The starting design was a 67-residue minibinder whose two helices lay against an N-acetyltransferase from Actinomycetes. Every structure and every effect on binding described here was computed, not measured.

Target sequence: MLPRMSNDWVIRNVEPADAAGVLAAFSSCPEMSRQGRVTNLAEARAYIDWLLAEDREARVAAQPVGGAVFSLVAATLDRANRSAWVFYWAHREARGQGITSRLVREFADELLGTGVERLELGYRLNNPASARVAEAAGFIVEGIERGKFLIDGVRVDAAVAARLTSDPWPGDQESPQRPCASATHRFT

Starting binder sequence: LTGAEKEEHRRKREERFDILWELKKDMRKKYDATHKKFGNDGDELEKVLHALQKKRMAVVRALEPYR

Backbone model:
Amino acid sequence: MLPRMSNDWVIRNVEPADAAGVLAAFSSCPEMSRQGRVTNLAEARAYIDWLLAEDREARVAAQPVGGAVFSLVAATLDRANRSAWVFYWAHREARGQGITSRLVREFADELLGTGVERLELGYRLNNPASARVAEAAGFIVEGIERGKFLIDGVRVDAAVAARLTSDPWPGDQESPQRPCASATHRFT
Amino acid sequence: LTGAEKEEHRRKREERFDILWELKKDMRKKYDATHKKFGNDGDELEKVLHALQKKRMAVVRALEPYR
Repeated sequence: MLPRMSNDWVIRNVEPADAAGVLAAFSSCPEMSRQGRVTNLAEARAYIDWLLAEDREARVAAQPVGGAVFSLVAATLDRANRSAWVFYWAHREARGQGITSRLVREFADELLGTGVERLELGYRLNNPASARVAEAAGFIVEGIERGKFLIDGVRVDAAVAARLTSDPWPGDQESPQRPCASATHRFT
Repeated sequence: LTGAEKEEHRRKREERFDILWELKKDMRKKYDATHKKFGNDGDELEKVLHALQKKRMAVVRALEPYR
């Protein structure tokens, strides 16, 4: 069982030794399979290696290396457009504590501070906690992708949202995180 | 900011992005070489990754942030 939010966790880079914590997070909720195929330690290591690609950035809200991983945020960067596609998730037991919202906001601020000019993400409309995370991080909805996902035989709409360097930066308070947070990601 | 100042800010953001992109590319190259040499030995990969990430943070701090 993950510890409740104490002062034992930090926002830091993901590392290969986080494989067990990443696997635990992917195993914590059935919907985590939408973030990728991570069902054993070897696949968790491959997932972390994928996150470490030259066109990606990733951070975790986690205990010191080797400890629990509560939440992850990552982006795939597009050099030509100075833009990034953002995705995030949380271990089920770490939800509802503002951890993912803080992680995603700090990550978005960092990327825009390094010269990225546009951040993009998507989330399912039936996922209000993911929507609140995006909103708290300063993302603004740009459109609805009608029926984008087929989930248990049902078509599910998705929002697409963005944050620009020129947008107002977000305030202090963040919404509570929902029990199963996820965001749509895409490969480029 | 004047028009000239806005253009200088934009140019510096582009320069910073490009410097950090090339650093990330070099960091990945060194990570891959370490992985090829030592395999999944966690100690050696973690030492290399930690050292490279420290270099990245030093570059980020040395380059003035632009919004």

The first helix made most of the contacts. Its Phe17, Leu20 and Trp21 rested on the target, Asp18 and Glu22 paired with target Arg79, and Lys24 and Arg28 reached an acidic stretch around target Glu54. From the second helix, Leu49 lay on target Glu15 and Pro16, while binder Arg56 formed salt bridges with target Glu57 and Glu110. This was the initial working design, the reference against which a variant was judged.

The first variant changed binder lysine 24 to isoleucine. The lysine lay against target Glu54 and hydrogen-bonded to the backbone of target Arg56. The variant scored far below the working design and could not be placed reliably on the target. Isoleucine has neither a charge nor a side-chain hydrogen-bond donor, which probably suited this acidic site poorly.

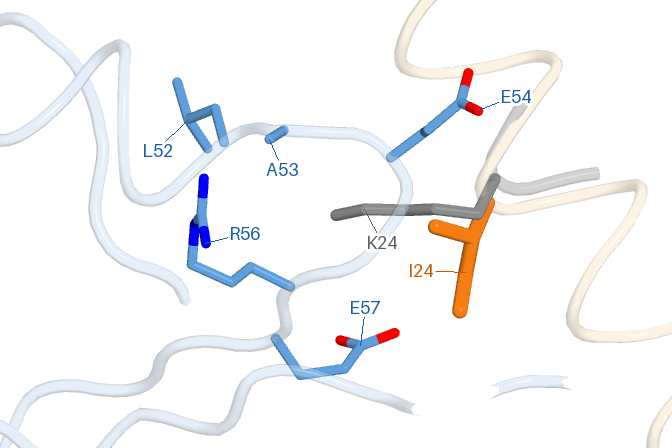
Lysine 24 to isoleucine, overlaid on the earlier pose, with the old side chain gray, the new one orange, and target residues including Glu54, Arg56 and Glu57 blue. Each close-up shows one of several predicted models, with close polar atoms joined by dashes; only those that persist from model to model count as bonds in the text.

Changing lysine 24 to methionine put a flexible, unbranched side chain in place of the one touching target Glu54 and Arg56. This was computed to be strongly unfavorable, and no dependable binding arrangement emerged. Methionine roughly mimics lysine's shape, so the result suggested that the charged tip mattered.

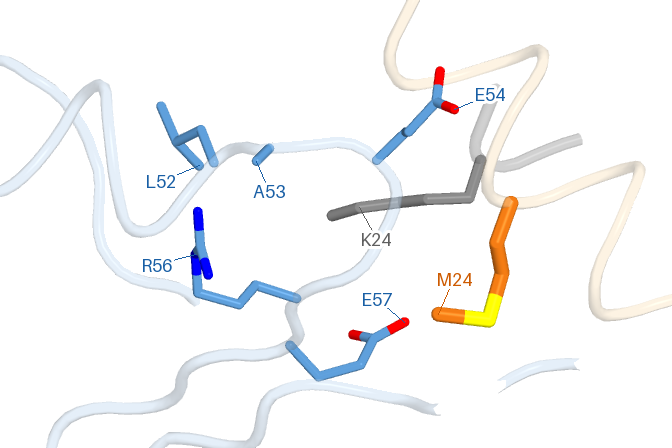
Lysine 24 to methionine, overlaid on the earlier pose beside target Glu54, Arg56 and Glu57.

One helical turn along, binder arginine 28 was changed to histidine. The arginine formed a salt bridge with target Asp49, hydrogen-bonded to the backbone of target Asp49 and Leu52, and lay along target Leu52 through Glu54. The variant scored below the working design, and its placement was uncertain. Shorter and mostly neutral, histidine presumably could not span the same partners.

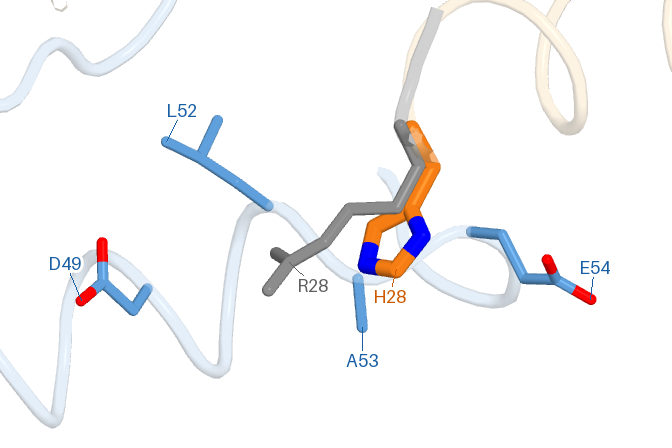
Arginine 28 to histidine, with target Asp49, Leu52, Ala53 and Glu54.

The substitution of lysine 24 to glutamine offered a polar amide where the lysine met target Glu54 and the Arg56 backbone. It scored far below the working design, without a trustworthy model of the complex. Glutamine can donate hydrogen bonds, so that ability alone, on a shorter, neutral side chain, was apparently insufficient.

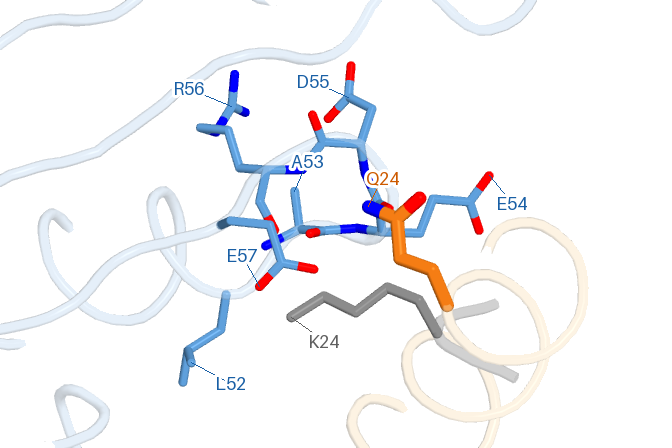
Lysine 24 to glutamine, superimposed on the earlier pose, with target Leu52 through Glu57.

Another variant changed lysine 24 to threonine, bringing a small hydroxyl-bearing residue to the same site by target Glu54 and Arg56. The effect was computed to be highly unfavorable, and the binder's position was unresolved. Threonine likely lacked both the reach and the charge for this site.

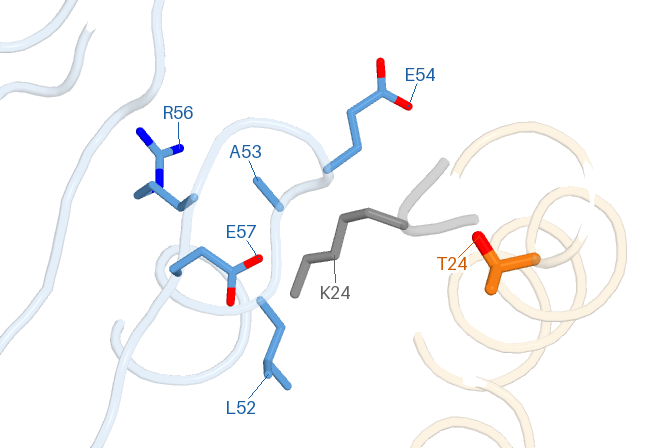
Lysine 24 to threonine, superimposed on the earlier pose near target Glu54, Arg56 and Glu57.

On the binder's second helix, leucine 52 was changed to tyrosine. The leucine had made no consistent contact with the target. This variant scored far above the working design and replaced it. Tyr52 hydrogen-bonded to target Glu57, and binder Lys24 gained a salt bridge to the same glutamate, while binder Lys25 eased away from target Glu54. The longer, hydroxyl-tipped side chain probably closed a gap and helped organize a polar network around that carboxylate.

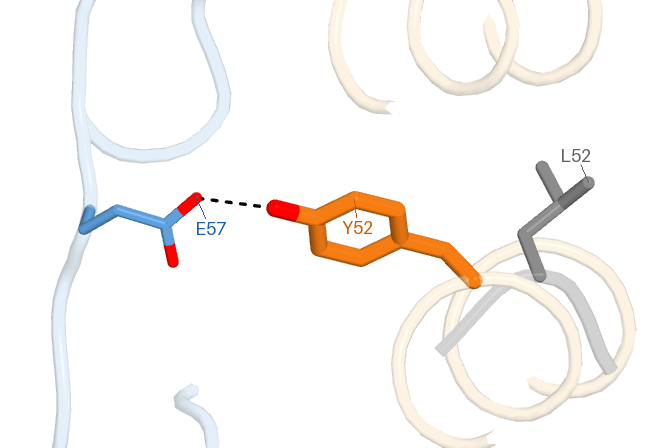
Binder leucine 52 to tyrosine, with target Glu57.

With Tyr52 in place, binder glutamate 46 was changed to alanine. The glutamate sat near another negative charge, target Glu15. The variant scored about level with the working design and was not kept. Ala46 only grazed Glu15, and any repulsion it removed was evidently minor.

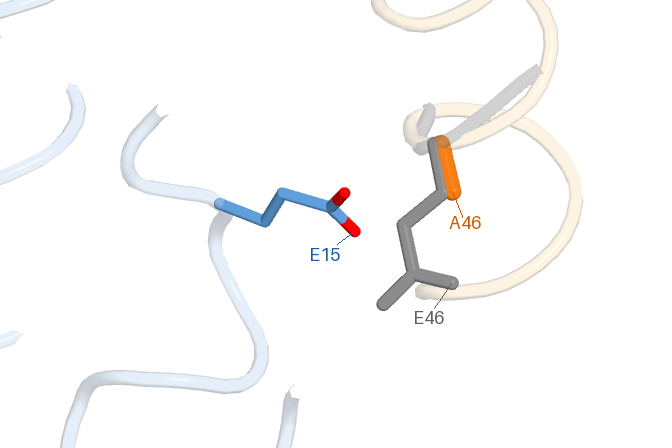
Glutamate 46 to alanine near target Glu15, with the old binder overlaid on the new pose.

Next came lysine 24 to arginine. By now the lysine held a salt bridge with target Glu57, besides its contacts with target Glu54 and Arg56. The substitution was computed to be roughly neutral, and lysine stayed. Arginine kept the bridge and hydrogen-bonded to the backbone of Glu54 instead of Arg56. Among other shifts, binder Trp21 gained a hydrogen bond to target Glu54, and binder Arg28 lost its bridge to target Asp49. Set beside the four uncharged replacements, this pointed to a need for a long, positive side chain, although only arginine was tried alongside Tyr52.

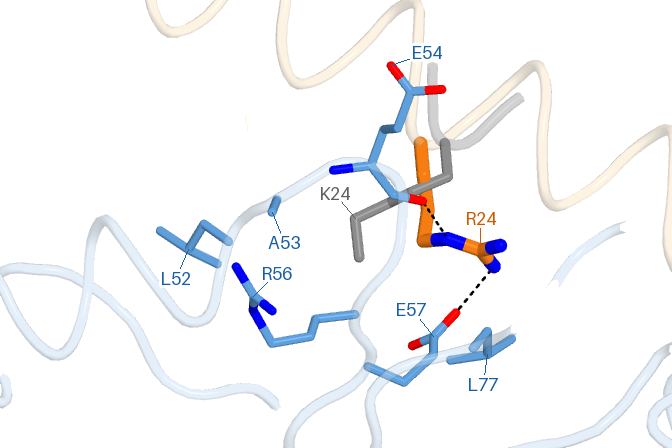
Lysine 24 to arginine, with target residues including Glu54, Arg56, Glu57 and Leu77.

Changing binder methionine 27 to leucine altered a residue that only brushed target Leu52. The result fell below the working design. Leu27 had no persistent target contact, although binder Lys24 gained a hydrogen bond to the backbone of target Ala53 and binder Arg67 a salt bridge with target Asp172. These contacts did not explain the decline.

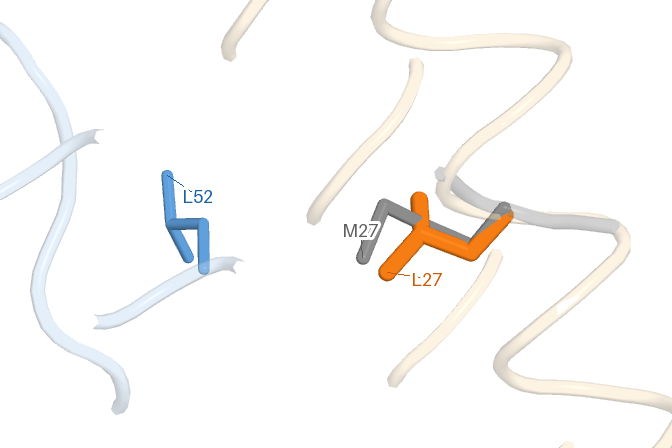
Methionine 27 to leucine, with target Leu52.

Binder histidine 35, which had no regular partner on the target, was then changed to glutamine. The two designs scored alike, so histidine remained. Gln35 lightly touched target Asp49, and binder Gln53 lost its hydrogen bond to target Asn13. Position 35 seemed too peripheral for this exchange to matter.

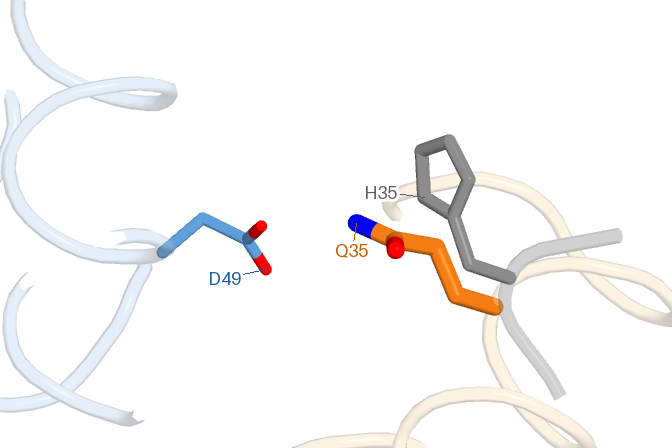
Histidine 35 to glutamine, with target Asp49.

The substitution of binder glutamine 53 to threonine shortened a side chain that lay against target Asn13 and hydrogen-bonded to it. It was computed to make little difference and was not adopted. Threonine preserved the hydrogen bond. Binder Tyr52 and Leu63 gained packing against target Glu57 and Thr114, respectively, while binder Arg16 lost its hold on target Gly113 and Thr114. The gains and losses may have cancelled.

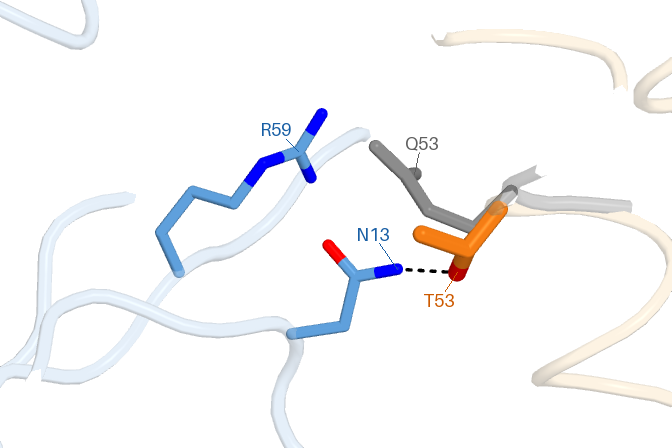
Glutamine 53 to threonine, with target Asn13 and Arg59.

Binder tryptophan 21 was changed to glutamate. Its ring had rested across target Asp55, Leu77 and Arg79. The variant scored far below the working design, and no convincing complex was predicted. Glutamate could in principle pair with Arg79, but losing the broad aromatic surface and adding negative charge near Asp55 probably outweighed any such benefit.

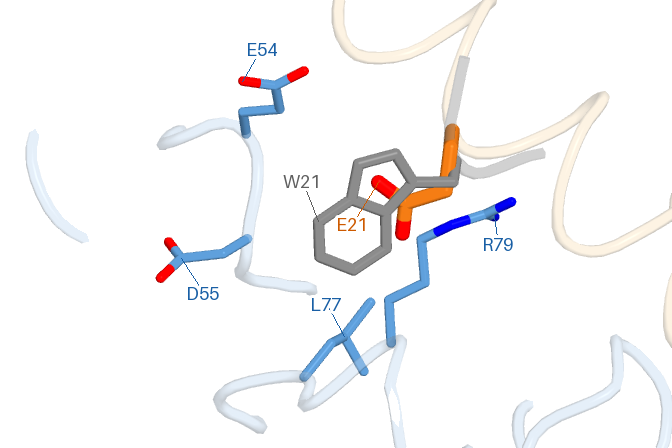
Tryptophan 21 to glutamate, with target Glu54, Asp55, Leu77 and Arg79.

The next variant changed binder glutamate 14 to threonine. The glutamate lay against target Arg82 and formed a salt bridge with it. The substitution was computed to be favorable and joined Tyr52 in the working design. Thr14 still touched Arg82, binder Arg10 gained a salt bridge with target Glu117, and binder Arg13 and Val60 settled against target Gly113 and Glu110, respectively. Binder Arg16 lost its hydrogen bond to target Gly113 and its packing against Thr114, and binder Gln53 its hydrogen bond to target Asn13. A smaller, neutral residue may have let the helix sit more comfortably near Glu117, repaying the loss of the original ion pair.

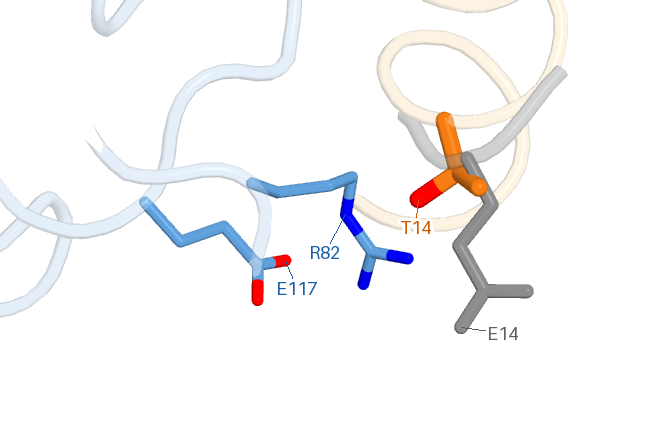
Glutamate 14 to threonine, with target Arg82 and Glu117.

Changing binder glycine 42 to aspartate added a side chain where there had been no lasting target contact. The variant scored on a par with the working design and was set aside. Asp42 did form a salt bridge with target Arg45, but competition from water often leaves peripheral ion pairs worth little, as may have happened here.

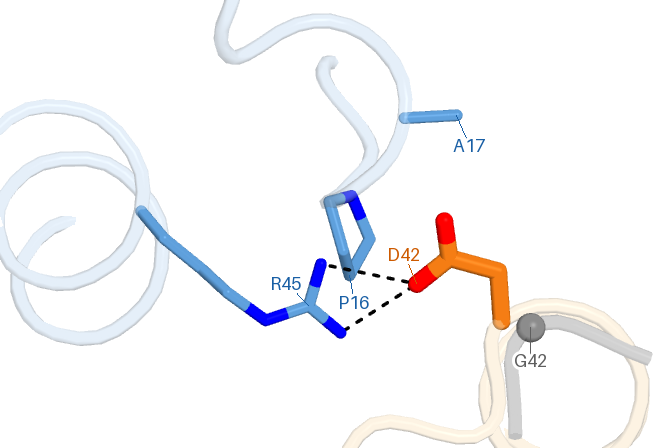
Glycine 42 to aspartate, with target Pro16, Ala17 and Arg45.

Binder lysine 25, by then only skimming target Glu54, was changed to arginine. The computed effect was about neutral, and lysine was retained. Arg25 lay against Glu54 and formed a salt bridge with it, but also approached target Arg79, so repulsion may have offset the attraction.

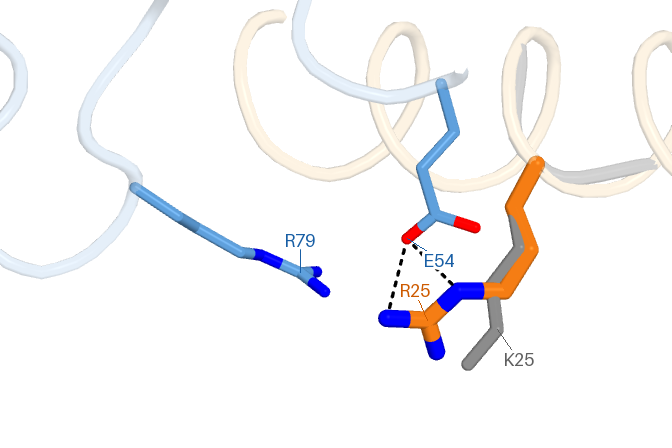
Lysine 25 to arginine, with target Glu54 and Arg79.

Binder arginine 16 was changed to glycine. Since the arrival of Thr14, this arginine had made only a glancing contact with target Thr114. The variant scored above the working design and was carried forward. Gly16 likewise scarcely reached Thr114, while binder Thr14 gained a hydrogen bond to target Arg82. Removing a bulky, little-used side chain may have let the helix adjust, but the local contacts gave no clear explanation, and glycine usually destabilizes helices.

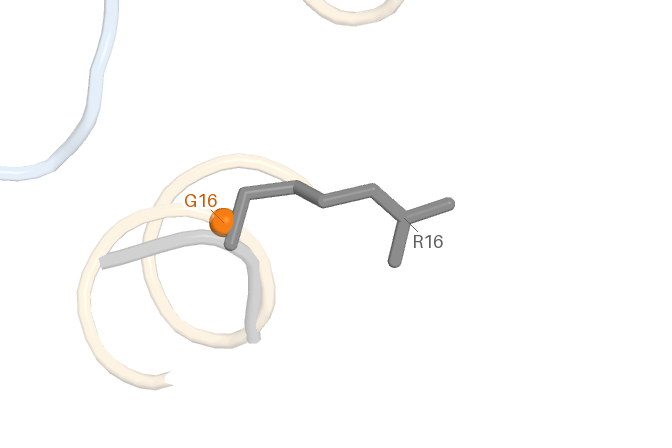
Arginine 16 to glycine, with no target residue near enough to be drawn.

Changing binder glutamate 46 to glutamine replaced the acid near target Glu15 with an amide of similar size. It scored about the same as the working design, which stayed unchanged. Gln46 hydrogen-bonded to Glu15, yet, as with alanine, relieving this like-charge pair seemed to count for little.

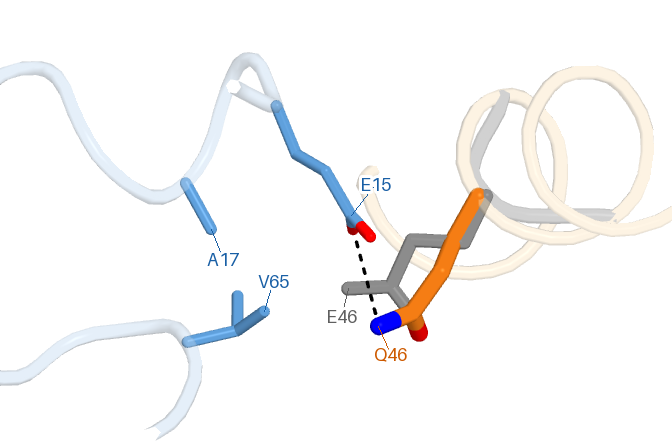
Glutamate 46 to glutamine, with target Glu15, Ala17 and Val65.

The best design overall combined leucine 52 to tyrosine, glutamate 14 to threonine and arginine 16 to glycine. It scored far above the starting design, and its interface was predicted with confidence.

Final binder sequence: LTGAEKEEHRRKRTEGFDILWELKKDMRKKYDATHKKFGNDGDELEKVLHAYQKKRMAVVRALEPYR

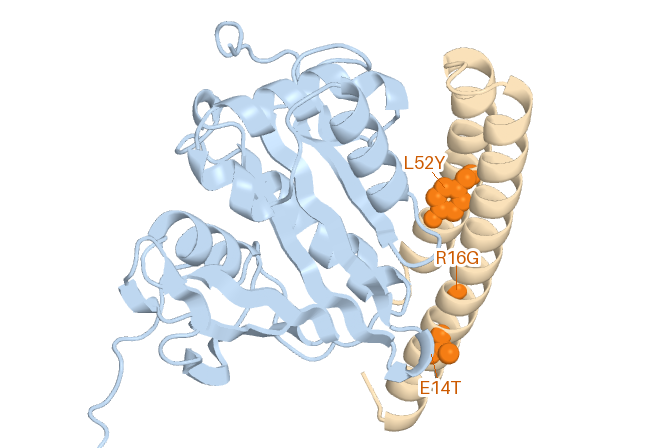
The final complex, with the target pale blue, the binder pale orange, and side chains that differ from the start as orange spheres.

Taken together, the predictions favored a binder that met the target's acidic stretch from Asp49 to Glu57 with long hydrogen-bond donors: lysine or arginine at binder position 24, arginine at 28 and tyrosine at 52. They also favored a broad aromatic side chain at 21, against target Leu77 and Arg79. Binder Phe17, Leu20 and Leu49 supplied further packing, and binder Asp18, Glu22 and Arg56 supplied salt bridges, though none of these was varied. Smaller, neutral residues were preferred at binder positions 14 and 16, with glycine tested only alongside Thr14.

Adding salt bridges at binder positions 25 or 42, or removing the charge at 46, brought no predicted gain. The changes to avoid were, above all, an uncharged residue at 24 or glutamate at 21, followed by histidine at 28 and leucine at 27.